# Mutating a minibinder against ubiquitin-related modifier 1

A lone arginine stands among the acidic and hydrophobic side chains of this site on fungal ubiquitin-related modifier 1, the target of a 72-residue helical minibinder. All structures and outcomes here are computed by a model, and none comes from an assay.

Target sequence: MSTISLKIEFGGGLELLFANQRSYSLSIPAIVPTNNRTTPTPPPTPDQPQEPVETKPADVTYLIHHMRDHLLKEREELFIEDDTVRPGILVLINDVDWELEGEGEYVLKDGDEVVFISTLHGG

Starting binder: PPPTKKERERNERVAKKGRAVLRVVYDLEKNGIKSEDEKRDYEIYMKVIDNLPAFAVFRQVLPEFLEEVANQ

Structure prediction before any mutation:
Amino acid sequence: MSTISLKIEFGGGLELLFANQRSYSLSIPAIVPTNNRTTPTPPPTPDQPQEPVETKPADVTYLIHHMRDHLLKEREELFIEDDTVRPGILVLINDVDWELEGEGEYVLKDGDEVVFISTLHGG
Amino acid sequence: PPPTKKERERNERVAKKGRAVLRVVYDLEKNGIKSEDEKRDYEIYMKVIDNLPAFAVFRQVLPEFLEEVANQ
């Protein structure tokens, strides 16, 4: 399975939701399910056979789900809303605002640096 | 033609983010940066401002204009 390595940084108090750790080095699959599932699919059973899952290159939306499922320690509603980051959380990809890069649809590359920083008052 | 609901929501989201960034930068400058974490946060927020062309001119007069914007 091919993987990509990412550097993740949290700030503005958001790191408190992630074990008070500002920096993470992550490895994620380069190809992921289109439904952004980050856990293995249960084996099919005679009662519920399943079709193969469609896949896509790993993007920022998948990364957000991955961090929710595997890194987040507390209150996911302070990080995620409607399958993306909560309003008030800023995202930079290689020092560029993700709104300039396609937001959640940005296809991650090996070595990308992604910053999530909150502007909410609790920093 | 008038903007769609989706376009209006996006424009409002972008504007709200811009005001939020200016407010947190204002607070950091007003209260003083007191830790390495706050210094790194400040540096990241300033990169966001550099990505927003409408706000680039404010960097040179930032303290006075941020105070005015933050009070709206």

On the binder's second helix, I44, Y45 and V48 cover a hydrophobic patch made of target L90, L92, V115 and I117. Binder D37 and D41 pair with the arginine, target R22. The first helix rests against target L90 and T119. This design is the initial running best.

## R13Y/V21G/R40Y

Predicted affinity falls sharply, and the mutant cannot be placed reliably on the target. Binder R13 only grazes the target, but V21 packs against target L90 and R40 forms a salt bridge with target E9. Losing either contact could matter, as could glycine's tendency to loosen a helix.

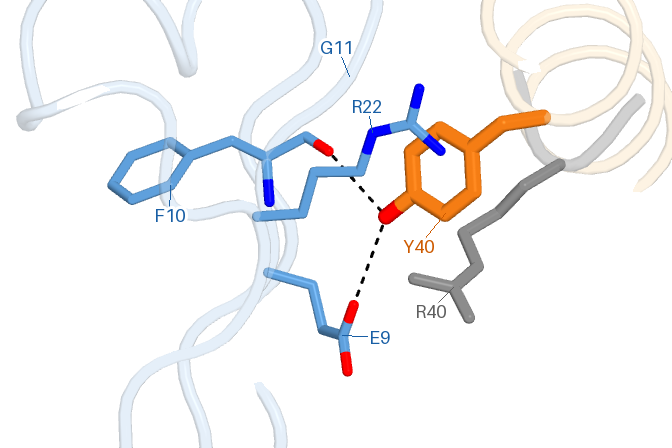
R40Y beside target E9 and R22, with the old side chain gray, the new one orange and target residues blue. Dashes in these pictures mark polar contacts in a single prediction; only those that persist from model to model count as bonds in the text.

## R13L/R23E/K47L

This mutant's predicted affinity falls. Binder L47 still touches target D95 but cannot keep lysine's salt bridge to it, while L13 and E23 make no lasting contact. All three mutations remove positive charge, which may be unfavorable near a largely acidic site.

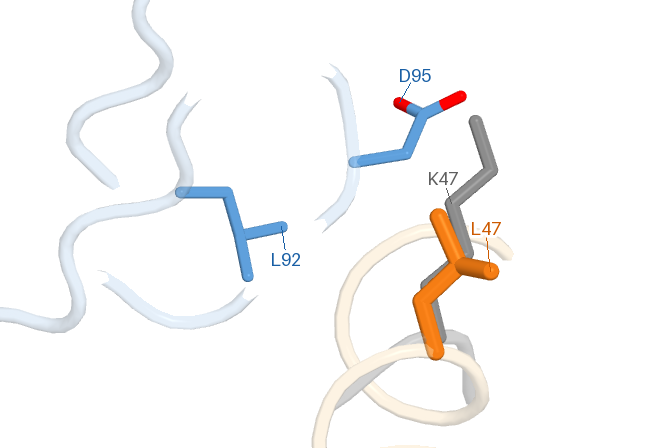
K47L next to target L92 and D95.

## D41Q/Y45M/V48N

A steep fall in predicted affinity follows, with no dependable binding pose. In the running best, binder D41 and Y45 both pack against target I117 and hydrogen-bond to the target backbone, at G12 and S118 respectively. Glutamine lacks aspartate's charge, methionine lacks tyrosine's hydroxyl, and asparagine puts a polar group where V48 meets target L90 and L92. Any of these could be costly.

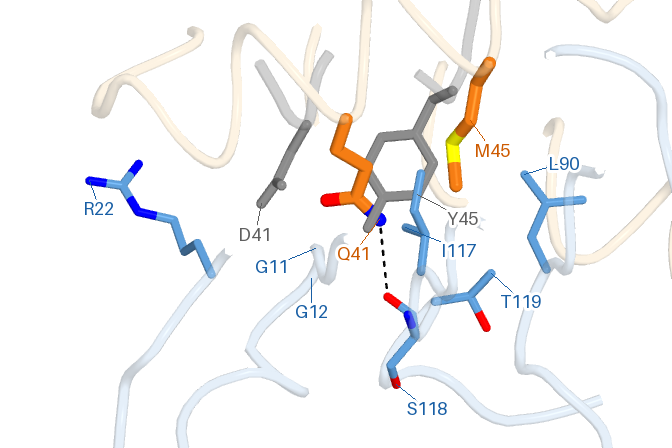
D41Q and Y45M with target G12, R22, I117 and S118.

## V24Q/D37W/D41I

Predicted affinity falls far, and the binder's placement becomes uncertain. Both aspartates that pair with target R22 become hydrophobic, plausibly leaving that charge without a partner. Binder V24, which rests on target T119, changes too, so the cause is not isolated.

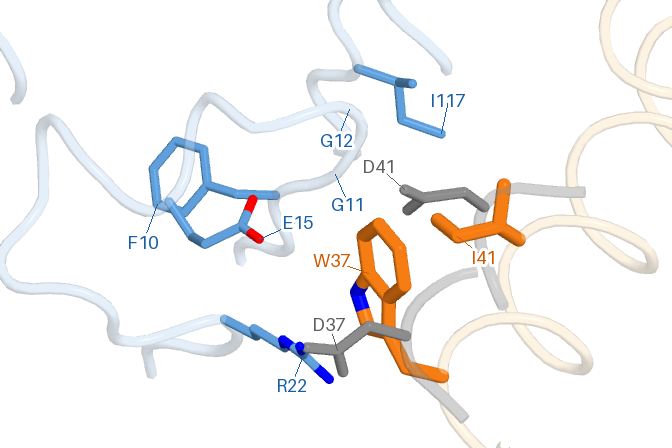
D41I and D37W near target G12, E15 and R22.

## V21I/D27Q/D41M

The result is a large fall in predicted affinity, without a trustworthy pose. V21I is conservative and binder D27 has no stable target contact, so D41M is the likeliest cause. Methionine cannot reproduce aspartate's salt bridge to target R22 and is poorly suited to its backbone hydrogen bond.

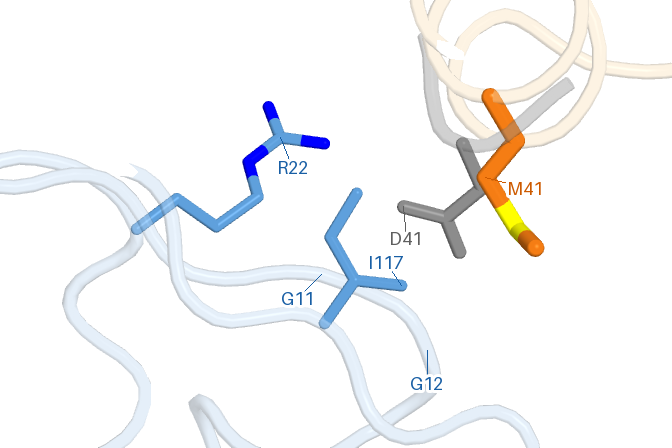
D41M among target G11, G12, R22 and I117.

## V24I/I44T/N51S

Predicted affinity holds about level. Binder I24 keeps the contact with target T119, while the smaller T44 retains target I117 but loses V115. Binder N51 hydrogen-bonds to the backbone of target D95 and D97, and serine keeps only the D97 bond. New packing elsewhere, including binder L52 against D97, may offset these losses. The mutations are not kept.

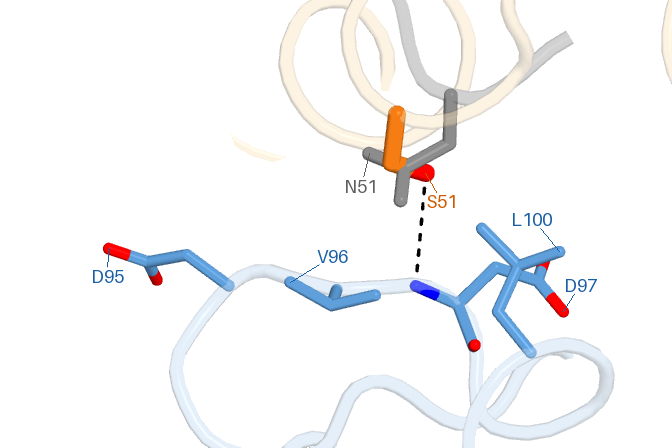
N51S alongside target D95, V96 and D97.

## R23G/E29L/N51S

Little changes in predicted affinity. Binder positions 23 and 29 make no regular contact before or after, and S51 again bonds to the backbone of target D97. Serine seems an adequate substitute for asparagine against this loop, but the starting design remains the running best.

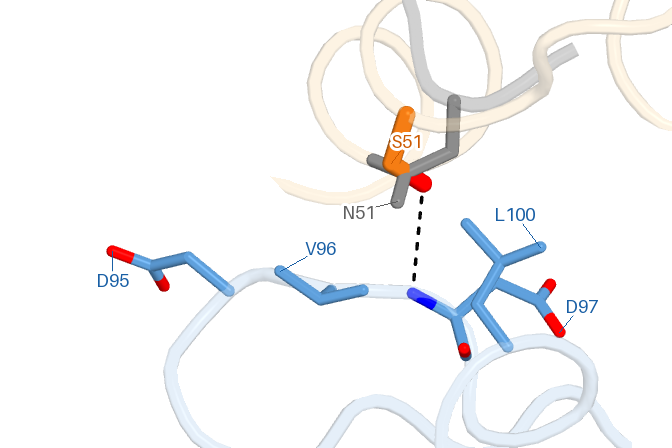
N51S with target V96, D97 and L100.

## R40Y/Y45R/N51H

Predicted affinity falls heavily, and no clear pose emerges. Y45R puts a charge where an aromatic ring covers target L90 and I117, probably a poor match. Binder R40's salt bridge and N51's backbone hydrogen bonds are also at stake.

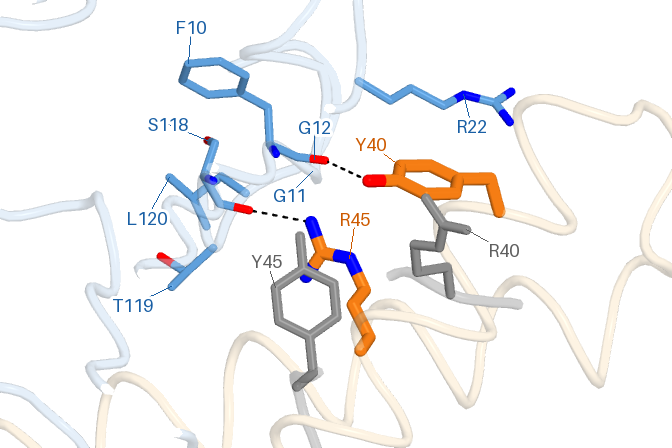
Y45R and R40Y near target R22, S118 and T119.

## D37E/I44V/K47L

This combination leaves predicted affinity essentially unchanged and is not carried forward. Binder V44 preserves the packing on target V115 and I117, while E37 touches target R22 without a salt bridge. Binder L47 gives up the ionic link to target D95 but lies against both D95 and L92, so that link appears dispensable in this setting.

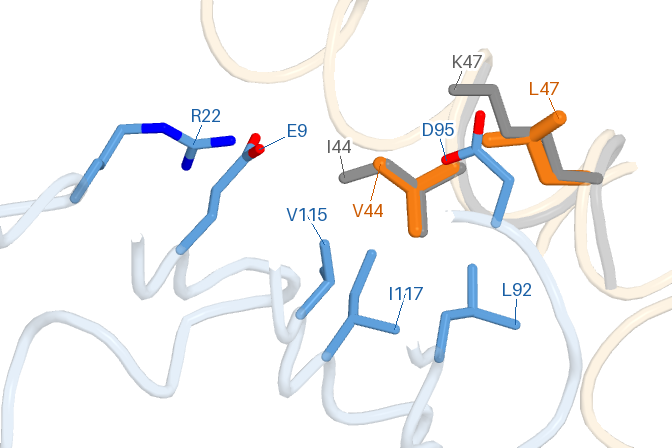
I44V and K47L facing target L92, D95, V115 and I117.

## K17A/I44R/K47R

Here predicted affinity falls a long way, leaving the pose unresolved. I44R brings a long, charged side chain to hydrophobic target V115 and I117, and K17A removes a salt bridge with target E99. Both look more disruptive than the charge-preserving K47R.

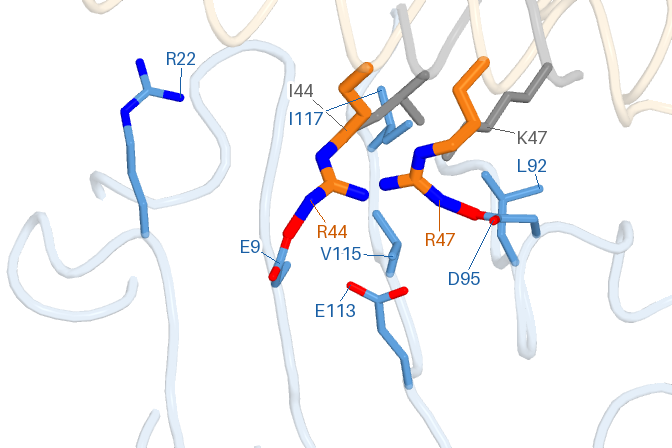
I44R and K47R with target D95, V115 and I117.

## V24N/R40Y/K47R

Predicted affinity falls. Binder R47 forms salt bridges with target E9, D95 and E113, but Y40 loses the bridge to E9 and N24 only brushes target T119. Binder Y45 also slips off target L90, and N51 loses its backbone bond to D95. Added ion pairs, which compete with water, apparently do not make up for the losses.

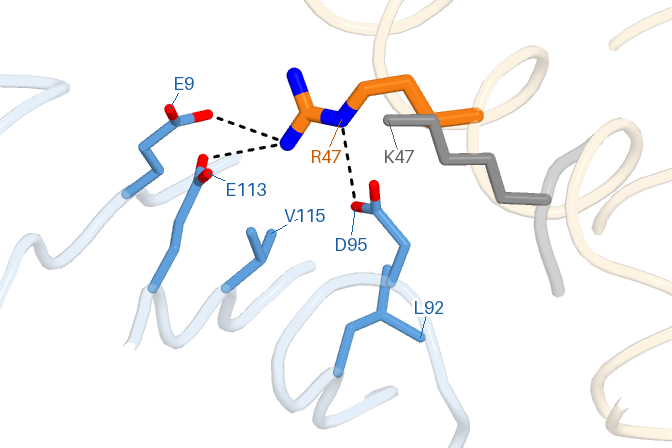
K47R among target E9, D95 and E113.

## A20L/D41G/I44M

The mutant shows a severe fall in predicted affinity and has no reliable pose. Glycine removes the side chain with which binder D41 reaches target R22. Leucine and methionine may also crowd the places where binder A20 meets target T119 and I44 meets target V115 and I117.

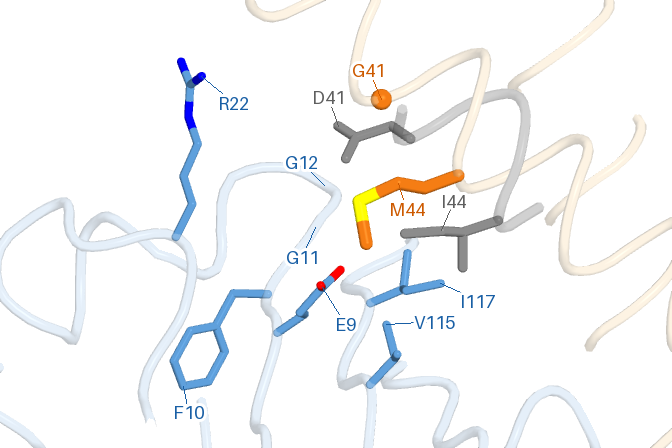
I44M and D41G near target R22, V115 and I117.

## K17T/R23K/D41Y

Again predicted affinity falls steeply, with the binder's position in doubt. A bulky, neutral tyrosine probably fits badly where binder D41 sits close to target G11 and G12. K17T may add to the cost by removing the charge that pairs with target E99.

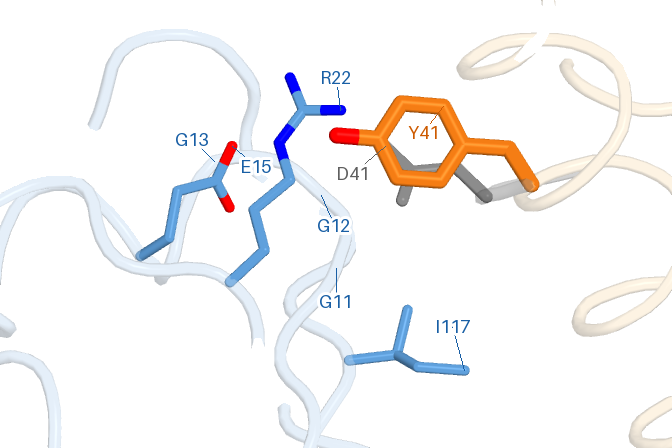
D41Y beside target G11, G12 and R22.

## R40D/I44L/N51V

Predicted affinity falls greatly, and no convincing complex forms in the model. R40D places an acid near acidic target E9, and binder V51 has no side-chain group to hydrogen-bond with the target backbone. Leucine keeps position 44 hydrophobic but branches differently, and its own effect cannot be separated out.

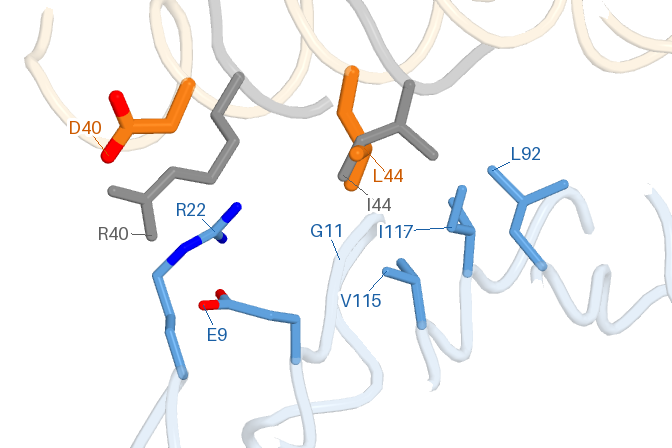
I44L and R40D with target E9, R22, V115 and I117.

## D37N/N51S/P63E

Predicted affinity rises, and this mutant becomes the running best. Neutral binder N37 only skims target E15 and R22, giving up a salt bridge with R22 but also ending a like-charge approach to E15. Binder S51 bonds to the backbone of target D97, and position 63, on the third helix, stays out of contact.

Elsewhere, binder R10 gains a hydrogen bond to the backbone of target E99, and binder F55 settles against target E99 and L100. Since N51S also appears in two neutral mutants, relief of repulsion at position 37 is a plausible explanation, though nothing isolates it.

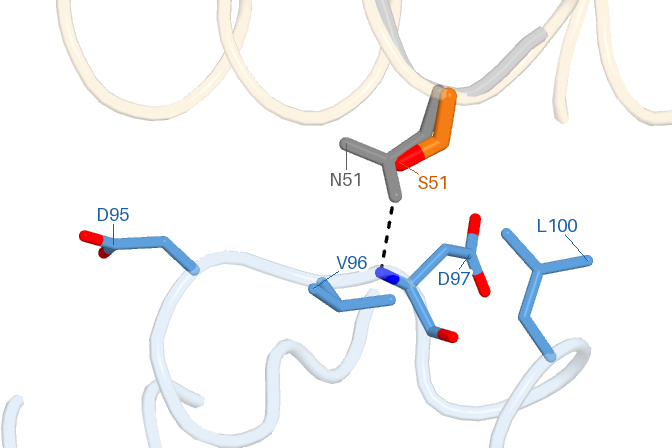
N51S near target D95, V96, D97 and L100.

## V24I/R40K/A54H

Against the new running best, predicted affinity rises, and all three mutations are kept. Binder V24 no longer holds a steady contact in that design, and the larger isoleucine restores packing on target T119. Binder K40 loses the salt bridge to target E9 and stays near R22, while H54 touches target L100 as alanine does. The restored packing may help, but V24I also occurs in a neutral mutant, and the contacts do not fully explain the gain.

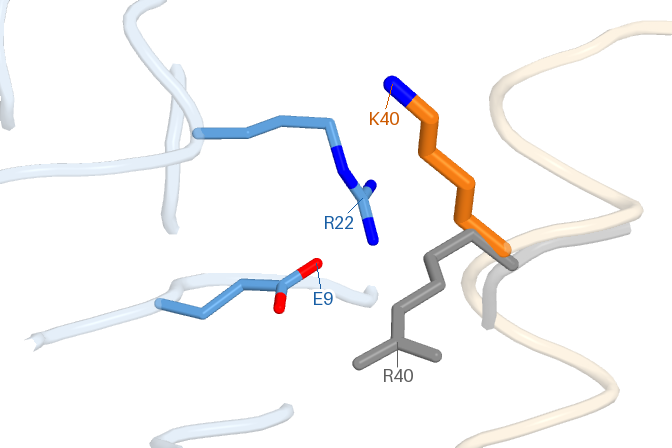
R40K beside target E9 and R22.

## The resulting design: V24I/D37N/R40K/N51S/A54H/P63E

The best design overall: PPPTKKERERNERVAKKGRAVLRIVYDLEKNGIKSENEKKDYEIYMKVIDSLPHFAVFRQVLEEFLEEVANQ

Its predicted affinity is far above that of the start, and its interface is modelled with confidence.

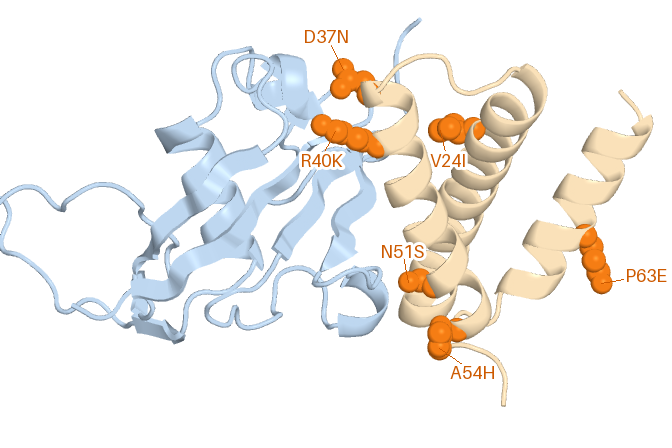
The whole final complex, with the target pale blue, the binder pale orange and side chains that differ from the start as orange spheres.

## What this target wants from a binder

The predictions most consistently favor aspartate at binder position 41, where a short acid can pair with target R22 and bond to the G12 backbone. Every mutant replacing it loses much predicted affinity, although each carries other mutations too.

Over target L90, L92, V115 and I117, they favor a compact, beta-branched residue at binder position 44, tyrosine at 45 and a hydrophobic residue such as valine at 48. Around this core, the best design puts isoleucine at 24 against target T119, a small hydrogen-bonding residue at 51 against D97, and rings at 54 and 55 against L100. Binder R10, R13 and K17 supply positive charge for target E99, while position 37 is neutral near target E15. Position 40 does best with lysine or arginine, and position 47 can tolerate leucine in some settings.

The predictions argue against replacing D41, putting charged or long flexible side chains on the hydrophobic patch, and adding salt bridges at the expense of packing and backbone hydrogen bonds.